Binder variants against a bacterial tetratrico peptide repeat group 5 domain-containing protein

Target sequence: MLVERKLGYWAEQTEIQARIVAAWSSYAEGRKDEALAAMRAAADREDQTEKHAVVPGPLMPARELYGDMLIEAGRPSQALPQYEASIGKEPNRFRGLYGAALAAERSGDRARARVHYEKLASVTSGSPGSWAELKRVRDQIASR

Starting binder: SDSDEAAEELQEIMEDLQEAMIKFYKKVPPSKKDLKKLRKALKKLEKFIKKVKDEDLAEALEDKFEDSQNFDAIIAELM

This is the structural model for those sequences.
């Protein structure tokens, strides 16, 4: 049944998001290593779901959110491959590309940061916005 | 009809979930208020899925999903 497969997909996505919420709760309570492990498991679990789905991924990919928590925990070199894996599935997603660029920058990998910033500039060319992330993208491209 | 009511309930649940997800992921780390709100929205969807299974409504909803092009299109429109 098509609807039964979609109900199975929704149940799995609900479980993944609930685990993400629990991970951030653990993080806020000071159990940061436990939270990071839970986020990695959520991202790994979502990857299994995407193997079987024809549907687009969730609005906020768990792999990207794992990267976010790694950045917050001060582990940008570990965050970078997570964002890059997420980009493999969503190559034009601003938030994923920006996370990769920031993670590379904070890891001291300027060449890799520039690759992602240049992709961001390409994806956002003609955008009228001046919000902080877009300004940072433009500043990085202007610098050497 | 039961399928119309279930479809309307799903629409409301997905709208609440979208709003909660946007707020939850707006900043890192998310606030405790936003954590609680997203947990509540996820619980509503979990209960709805159980209800659909328990009341055997999956087949009754199938035409609604096909008429709306599919679940992905519905989610994309809500985003």
């Amino acid at each position: 049944m098509l609807v039964e497969r979609k109900l199975g997909y929704w149940a799995e996505q609900t479980e993944i998001q609930a685990r993400i919420v629990a991970a951030w709760s653990s993080y806020a309570e000071g159990r940061k290593d436990e939270a990071l492990a839970a986020m990695r498991a959520a991202a790994d679990r979502e990857d299994q779901t995407e193997k079987h789905a024809v549907v687009p991924g969730p609005l906020m990919p768990a792999r990207e959110l794992y990267g976010d928590m790694l950045i917050e925990a001060g582990r940008p070199s570990q965050a970078l491959p997570q964002y890059e894996a997420s980009i493999g599935k969503e190559p034009n997603r601003f938030r994923g590309l920006y996370g990769a660029a920031l993670a590379a920058e904070r890891s001291g990998d300027r060449a890799r940061a520039r690759v992602h910033y240049e992709k961001l500039a390409s994806v956002t060319s003609g955008s009228p916005g001046s919000w902080a992330e877009l300004k940072r993208v433009r500043d990085q491209i202007a610098s050497r | 009809s039961d399928s119309d009511e279930a479809a309307e309930e799903l629409q409301e649940i997905m709208e609440d979930l979208q709003e909660a997800m946007i707020k939850f992921y707006k900043k890192v780390p998310p606030s405790k208020k936003d954590l609680k709100k997203l947990r509540k929205a996820l619980k509503k969807l979990e209960k709805f899925i159980k209800k659909v299974k328990d009341e055997d409504l999956a087949e009754a909803l199938e035409d609604k999903f096909e008429d709306s092009q599919n679940f992905d299109a519905i989610i994309a429109e809500l985003m």

All structures and effects on binding described here were predicted by computer, not measured.

1. The first variant changed binder leucine 42 to histidine. In helix 2, the leucine lay against target Thr14, Gln17 and Ala18. The predicted effect was strongly negative, and the starting design remained the baseline. The variant could not be placed reliably on the target. A polar ring probably suited this shallow helical surface less well than an aliphatic side chain.

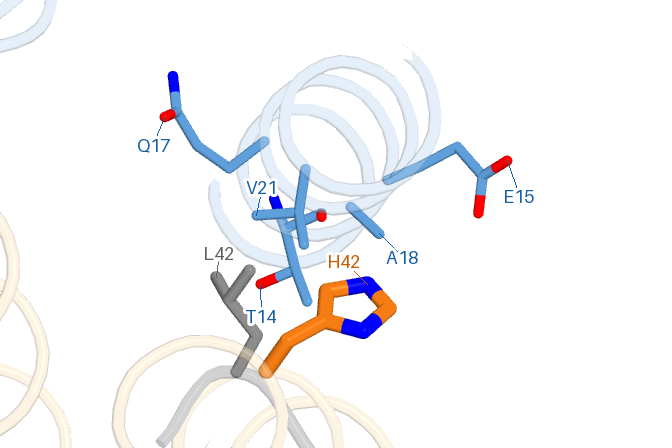
Leucine 42 to histidine, superposed on the earlier pose near target Thr14, Gln17 and Ala18, with the old side chain gray, the new one orange and target residues blue. Here and below, any dashes link polar atoms that lie close in one sampled model; a bond that most other predictions lack is treated as absent in the text.

2. Phenylalanine 24, which rested on target Trp24 from binder helix 1, was changed to isoleucine. The variant ranked about level with the baseline and was not kept. Ile24 touched target Met60 instead, while binder Met21 reached target Gln17 and binder Ala58 reached target Glu4. These contacts may have offset the lost aromatic pairing.

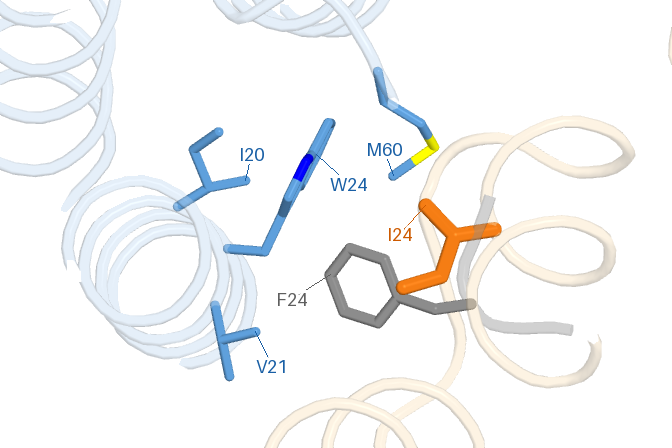
Phenylalanine 24 to isoleucine, with target Ile20, Val21, Trp24 and Met60.

3. Helix 3 received two changes, glutamate 62 to aspartate and glutamate 66 to aspartate. Glu62 had touched target Val3, whereas Glu66 had no consistent partner. The variant was predicted to bind better and became the baseline. Asp62 stayed against Val3 and formed a salt bridge with target Lys6, while Asp66 remained unengaged. The shorter acid may have met the lysine more readily, but neither change was tested alone.

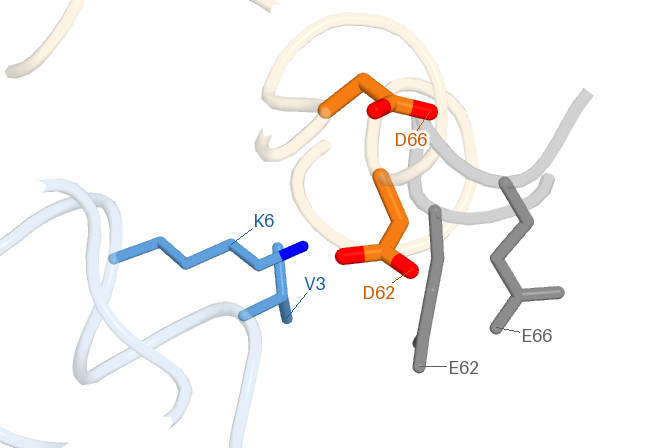
Glutamate 62 to aspartate and glutamate 66 to aspartate, with target Val3 and Lys6 and the old binder superposed on the new pose.

4. Proline 30, in the loop between binder helices 1 and 2, lay against target Trp24 and was changed to leucine. This variant ranked lower and was dropped. Leu30 found no lasting contact, the binder shifted, and its Pro29 left target Trp24 and Glu72. Binder Lys27 also approached the similarly charged target Arg95. The rigid proline had probably shaped the loop to fit the tryptophan.

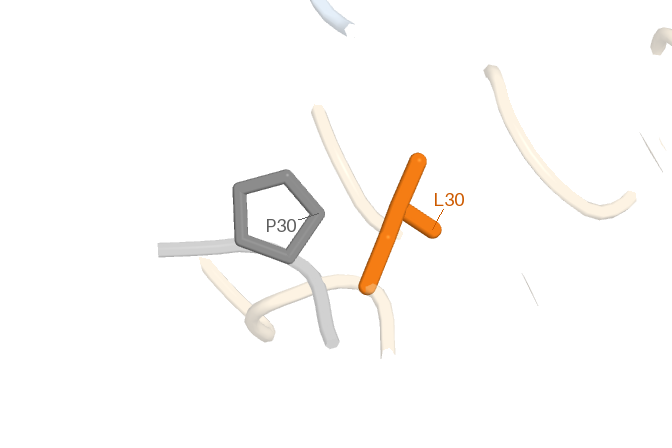
Leucine in place of proline 30, with the old binder superposed on the new pose and no target residue near enough to show.

5. In helix 2, leucine 38 touched target Val21 and was changed to phenylalanine. The predicted effect was neutral, so the baseline stood. The ring retained Val21 and reached target Gln17, but the binder moved and its Leu42 lost target Thr14. The extra bulk apparently redistributed the packing without improving it.

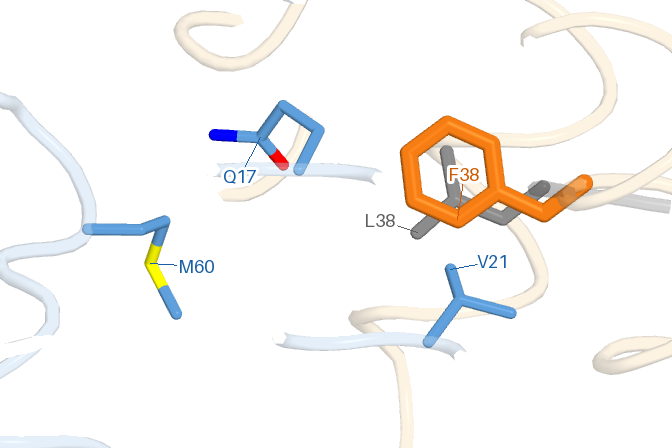
Leucine 38 to phenylalanine, with target Gln17, Val21 and Met60.

6. Glutamate 46 of helix 2, which sat near the similarly charged target Glu15, was changed to phenylalanine. The variant ranked much like the baseline and was set aside. Phe46 settled on target Ala11 and Thr14, but in the shifted pose binder Leu42 left target Thr14 and Ala18. Either the repulsion had been mild or the rearrangement cancelled the benefit of removing it.

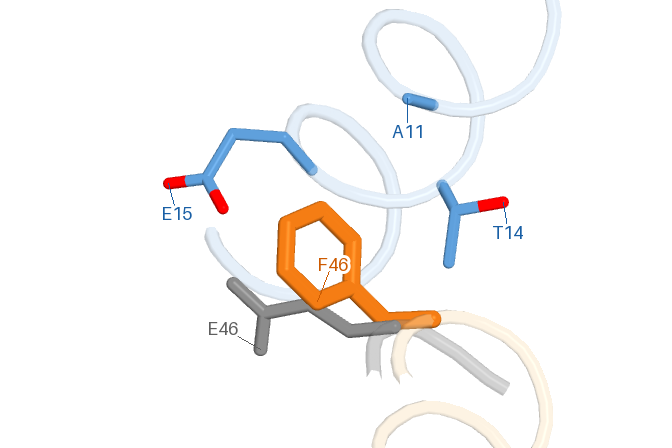
Glutamate 46 to phenylalanine, with target Ala11, Thr14 and Glu15.

7. The change of phenylalanine 24 to isoleucine was repeated, now on the baseline carrying Asp62 and Asp66. The phenylalanine again lay on target Trp24. This time the variant was predicted to bind worse, and it was discarded. Ile24 touched target Met60 as before, but the gains seen elsewhere in variant 2 did not recur, and binder Leu42 lost target Ala18. The cost of giving up the ring thus seemed to depend on the rest of the binder.

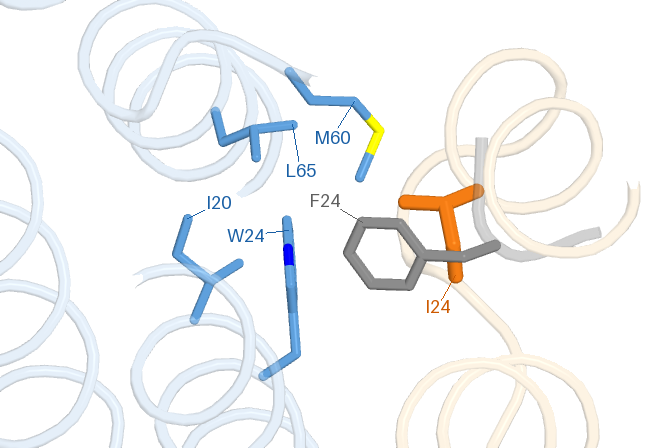
Phenylalanine 24 to isoleucine, with target Ile20, Trp24, Met60 and Leu65.

8. Isoleucine 75, in contact with target Met60 from helix 4, was changed to phenylalanine. The ranking was essentially unchanged, as was the baseline. Phe75 had no stable partner, while binder Gln69 reached target Val54 and Val55. The isoleucine's contact was apparently dispensable or easily offset.

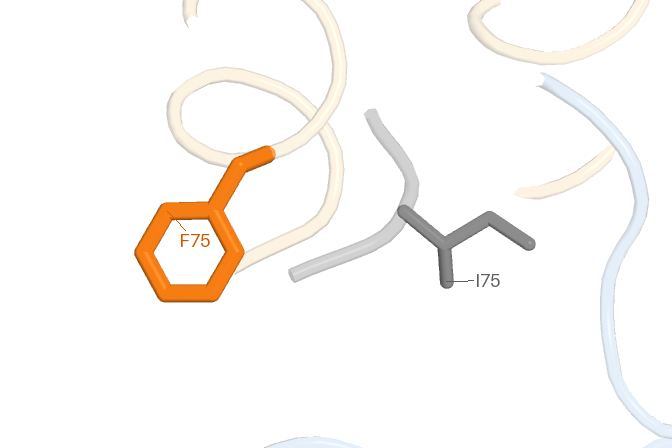
Isoleucine 75 to phenylalanine, with the old binder superposed on the new pose and no target residue within drawing range.

9. Valine 28, in the loop after helix 1, touched target Trp24 and Asp68 and was changed to methionine. The predicted effect was positive, and this variant became the baseline. Met28 kept the same partners, so its own contacts did not explain the gain. Nearby, binder Tyr25 traded packing against target Leu65 for a hydrogen bond to target Arg93, binder Phe24 took up Leu65, and binder Met21 reached target Pro58. The longer, more flexible side chain may have let helix 1 settle more favorably.

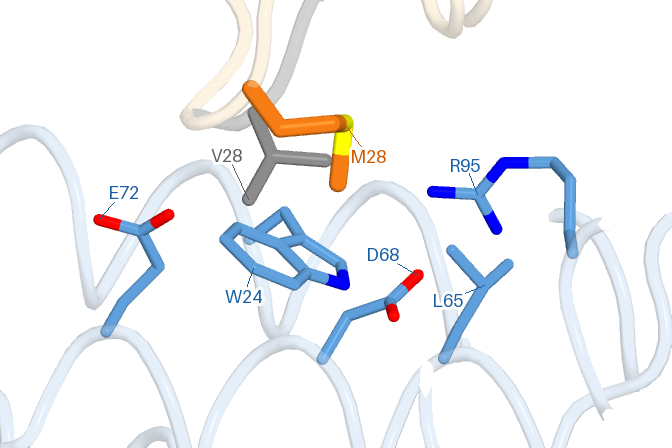
Valine 28 to methionine, with target Trp24, Leu65, Asp68, Glu72 and Arg95.

10. This variant combined methionine 28 to valine with aspartate 62 to isoleucine. Met28 had rested on target Trp24 and Asp68, and Asp62 on target Val3. It ranked lower and was not retained. Val28 touched only Trp24, while Ile62 lay against Val3 and target Lys6 with no charge to complement the lysine. Undoing the gain of variant 9 plausibly contributed, but the isoleucine's share could not be separated.

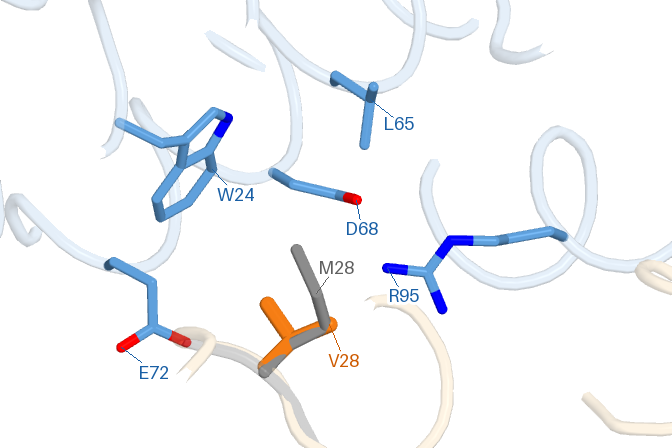
Methionine 28 to valine, with target Trp24, Leu65, Asp68, Glu72 and Arg95.

11. Serine 31 was changed to threonine and glutamate 46 to alanine. The loop serine had no regular partner, and the glutamate lay near target Glu15. The predicted effect was negligible, and neither change was kept. Thr31 stayed unengaged, and Ala46 only grazed target Thr14. Together with variant 6, this suggested that the neighboring negative charges cost little.

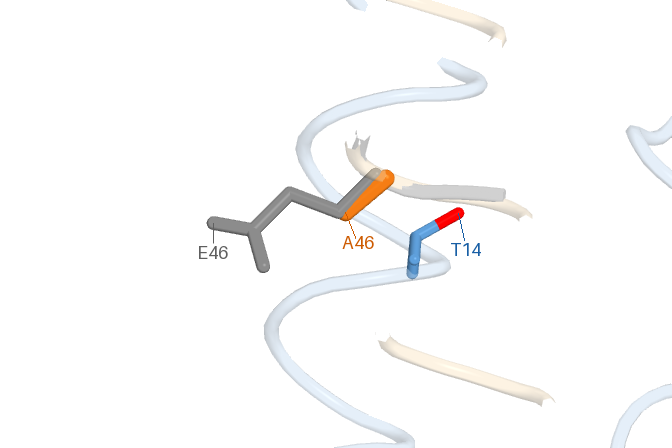
Glutamate 46 to alanine, with target Thr14.

12. Proline 30 to aspartate was paired with isoleucine 49 to valine. The proline had touched target Trp24, and the isoleucine, in helix 2, target Trp10 and Ala11. The variant was predicted to bind far worse and was dropped. No dependable binding arrangement emerged. Packing may have weakened at both tryptophans at once; variant 4 made the loss of proline a likely contributor, but the valine was never tested alone.

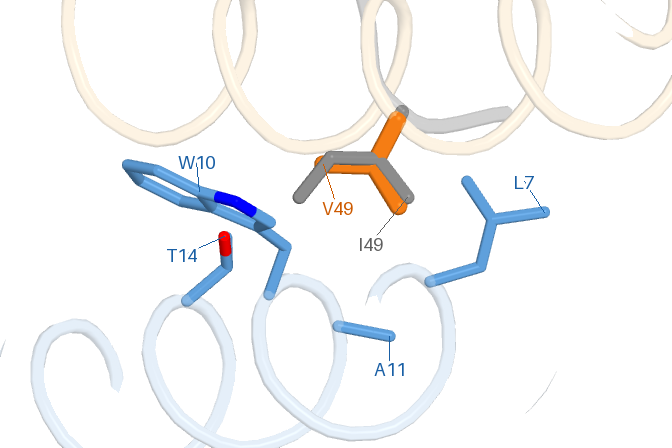
Isoleucine 49 to valine, with target Leu7, Trp10, Ala11 and Thr14.

13. The binder's C-terminal residue, which had no persistent contact in the baseline, was changed from methionine 79 to leucine. The variant ranked about the same and was not adopted. Leu79 merely brushed target Phe94, suggesting that the chain end was too loosely engaged for a conservative exchange to matter.

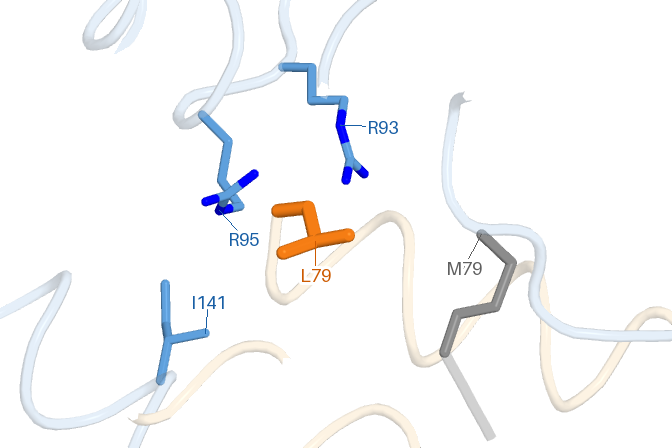
Methionine 79 to leucine, with target Arg93, Arg95 and Ile141 and the old binder superposed on the new pose.

14. Leucine 35, lying against target Trp24 from helix 2, was changed to isoleucine. The predicted effect was negative, and the baseline was retained. Ile35 touched target Ser25 instead. The binder shifted, its Met21 and Phe24 both left target Met60, and Met21 also lost target Pro58. Branching closer to the backbone probably spoiled the fit to the tryptophan, although the two isomers are similar in size and hydrophobicity.

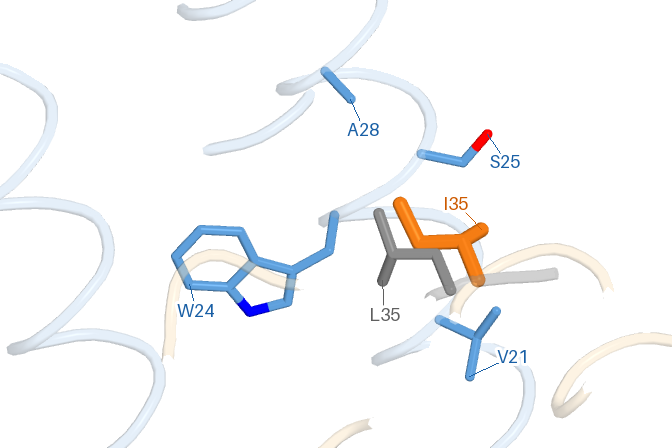
Leucine 35 to isoleucine, with target Val21, Trp24, Ser25 and Ala28.

15. Proline 29, a loop residue touching target Glu72, was changed to alanine. The variant ranked far lower and was discarded. Ala29 still touched Glu72, but the pose moved: binder Met28 lost target Trp24, binder Lys32 lost target Glu29, and binder Met21 lost target Pro58. The proline's value probably lay in restraining the backbone and positioning its neighbors.

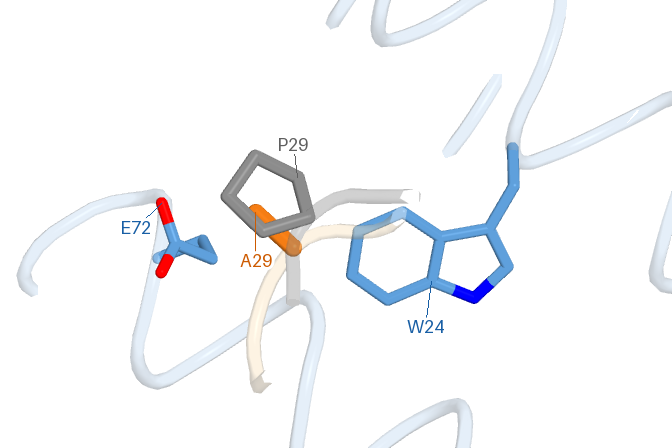
Proline 29 to alanine, with target Trp24 and Glu72.

16. Glutamine 69, in the loop before helix 4, had no steady partner and was changed to alanine. No appreciable effect was predicted, and the baseline stood. Ala69 was likewise unengaged, and a new contact between binder Met79 and target Trp131 brought no evident benefit.

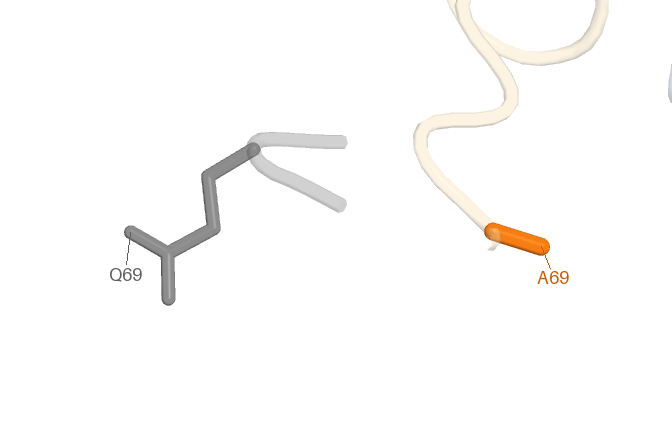
Glutamine 69 to alanine, with the old binder superposed on the new pose and no target residue close enough to appear.

The best design was variant 9, which carried valine 28 to methionine, glutamate 62 to aspartate and glutamate 66 to aspartate. It ranked far higher than the starting design, and its interface was predicted with confidence.

Final binder: SDSDEAAEELQEIMEDLQEAMIKFYKKMPPSKKDLKKLRKALKKLEKFIKKVKDEDLAEALDDKFDDSQNFDAIIAELM

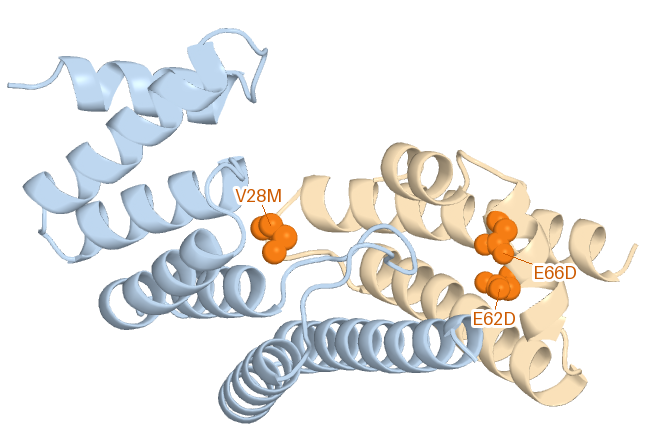
The final complex, with the target pale blue, the binder pale orange and side chains that differ from the start as orange spheres.

The predictions favored a closely fitted, largely nonpolar cluster around target Trp24. On the binder, this meant an aromatic ring at 24, methionine rather than valine at 28, leucine at 35, and prolines at 29 and 30, which probably held the loop in shape. Beside this cluster, binder Met21 and Tyr25 covered target Met60, and the tyrosine hydrogen-bonded to target Arg93, although neither binder position was varied.

Along the target helix running from Val3 to Val21, the favored design presented nonpolar side chains at binder positions 38, 42, 45, 49, 52 and 65, with Ile49 and Phe65 against target Trp10. Aspartates at 62 and 66 were favored as a pair, though the salt bridge to target Lys6 did not persist in the final model. The changes tried at binder positions 31, 38, 46, 69, 75 and 79 made little predicted difference, even where they added a ring or removed a like charge. The predictions argued against histidine at 42, isoleucine at 35 and, depending on context, at 24, and replacement of either loop proline.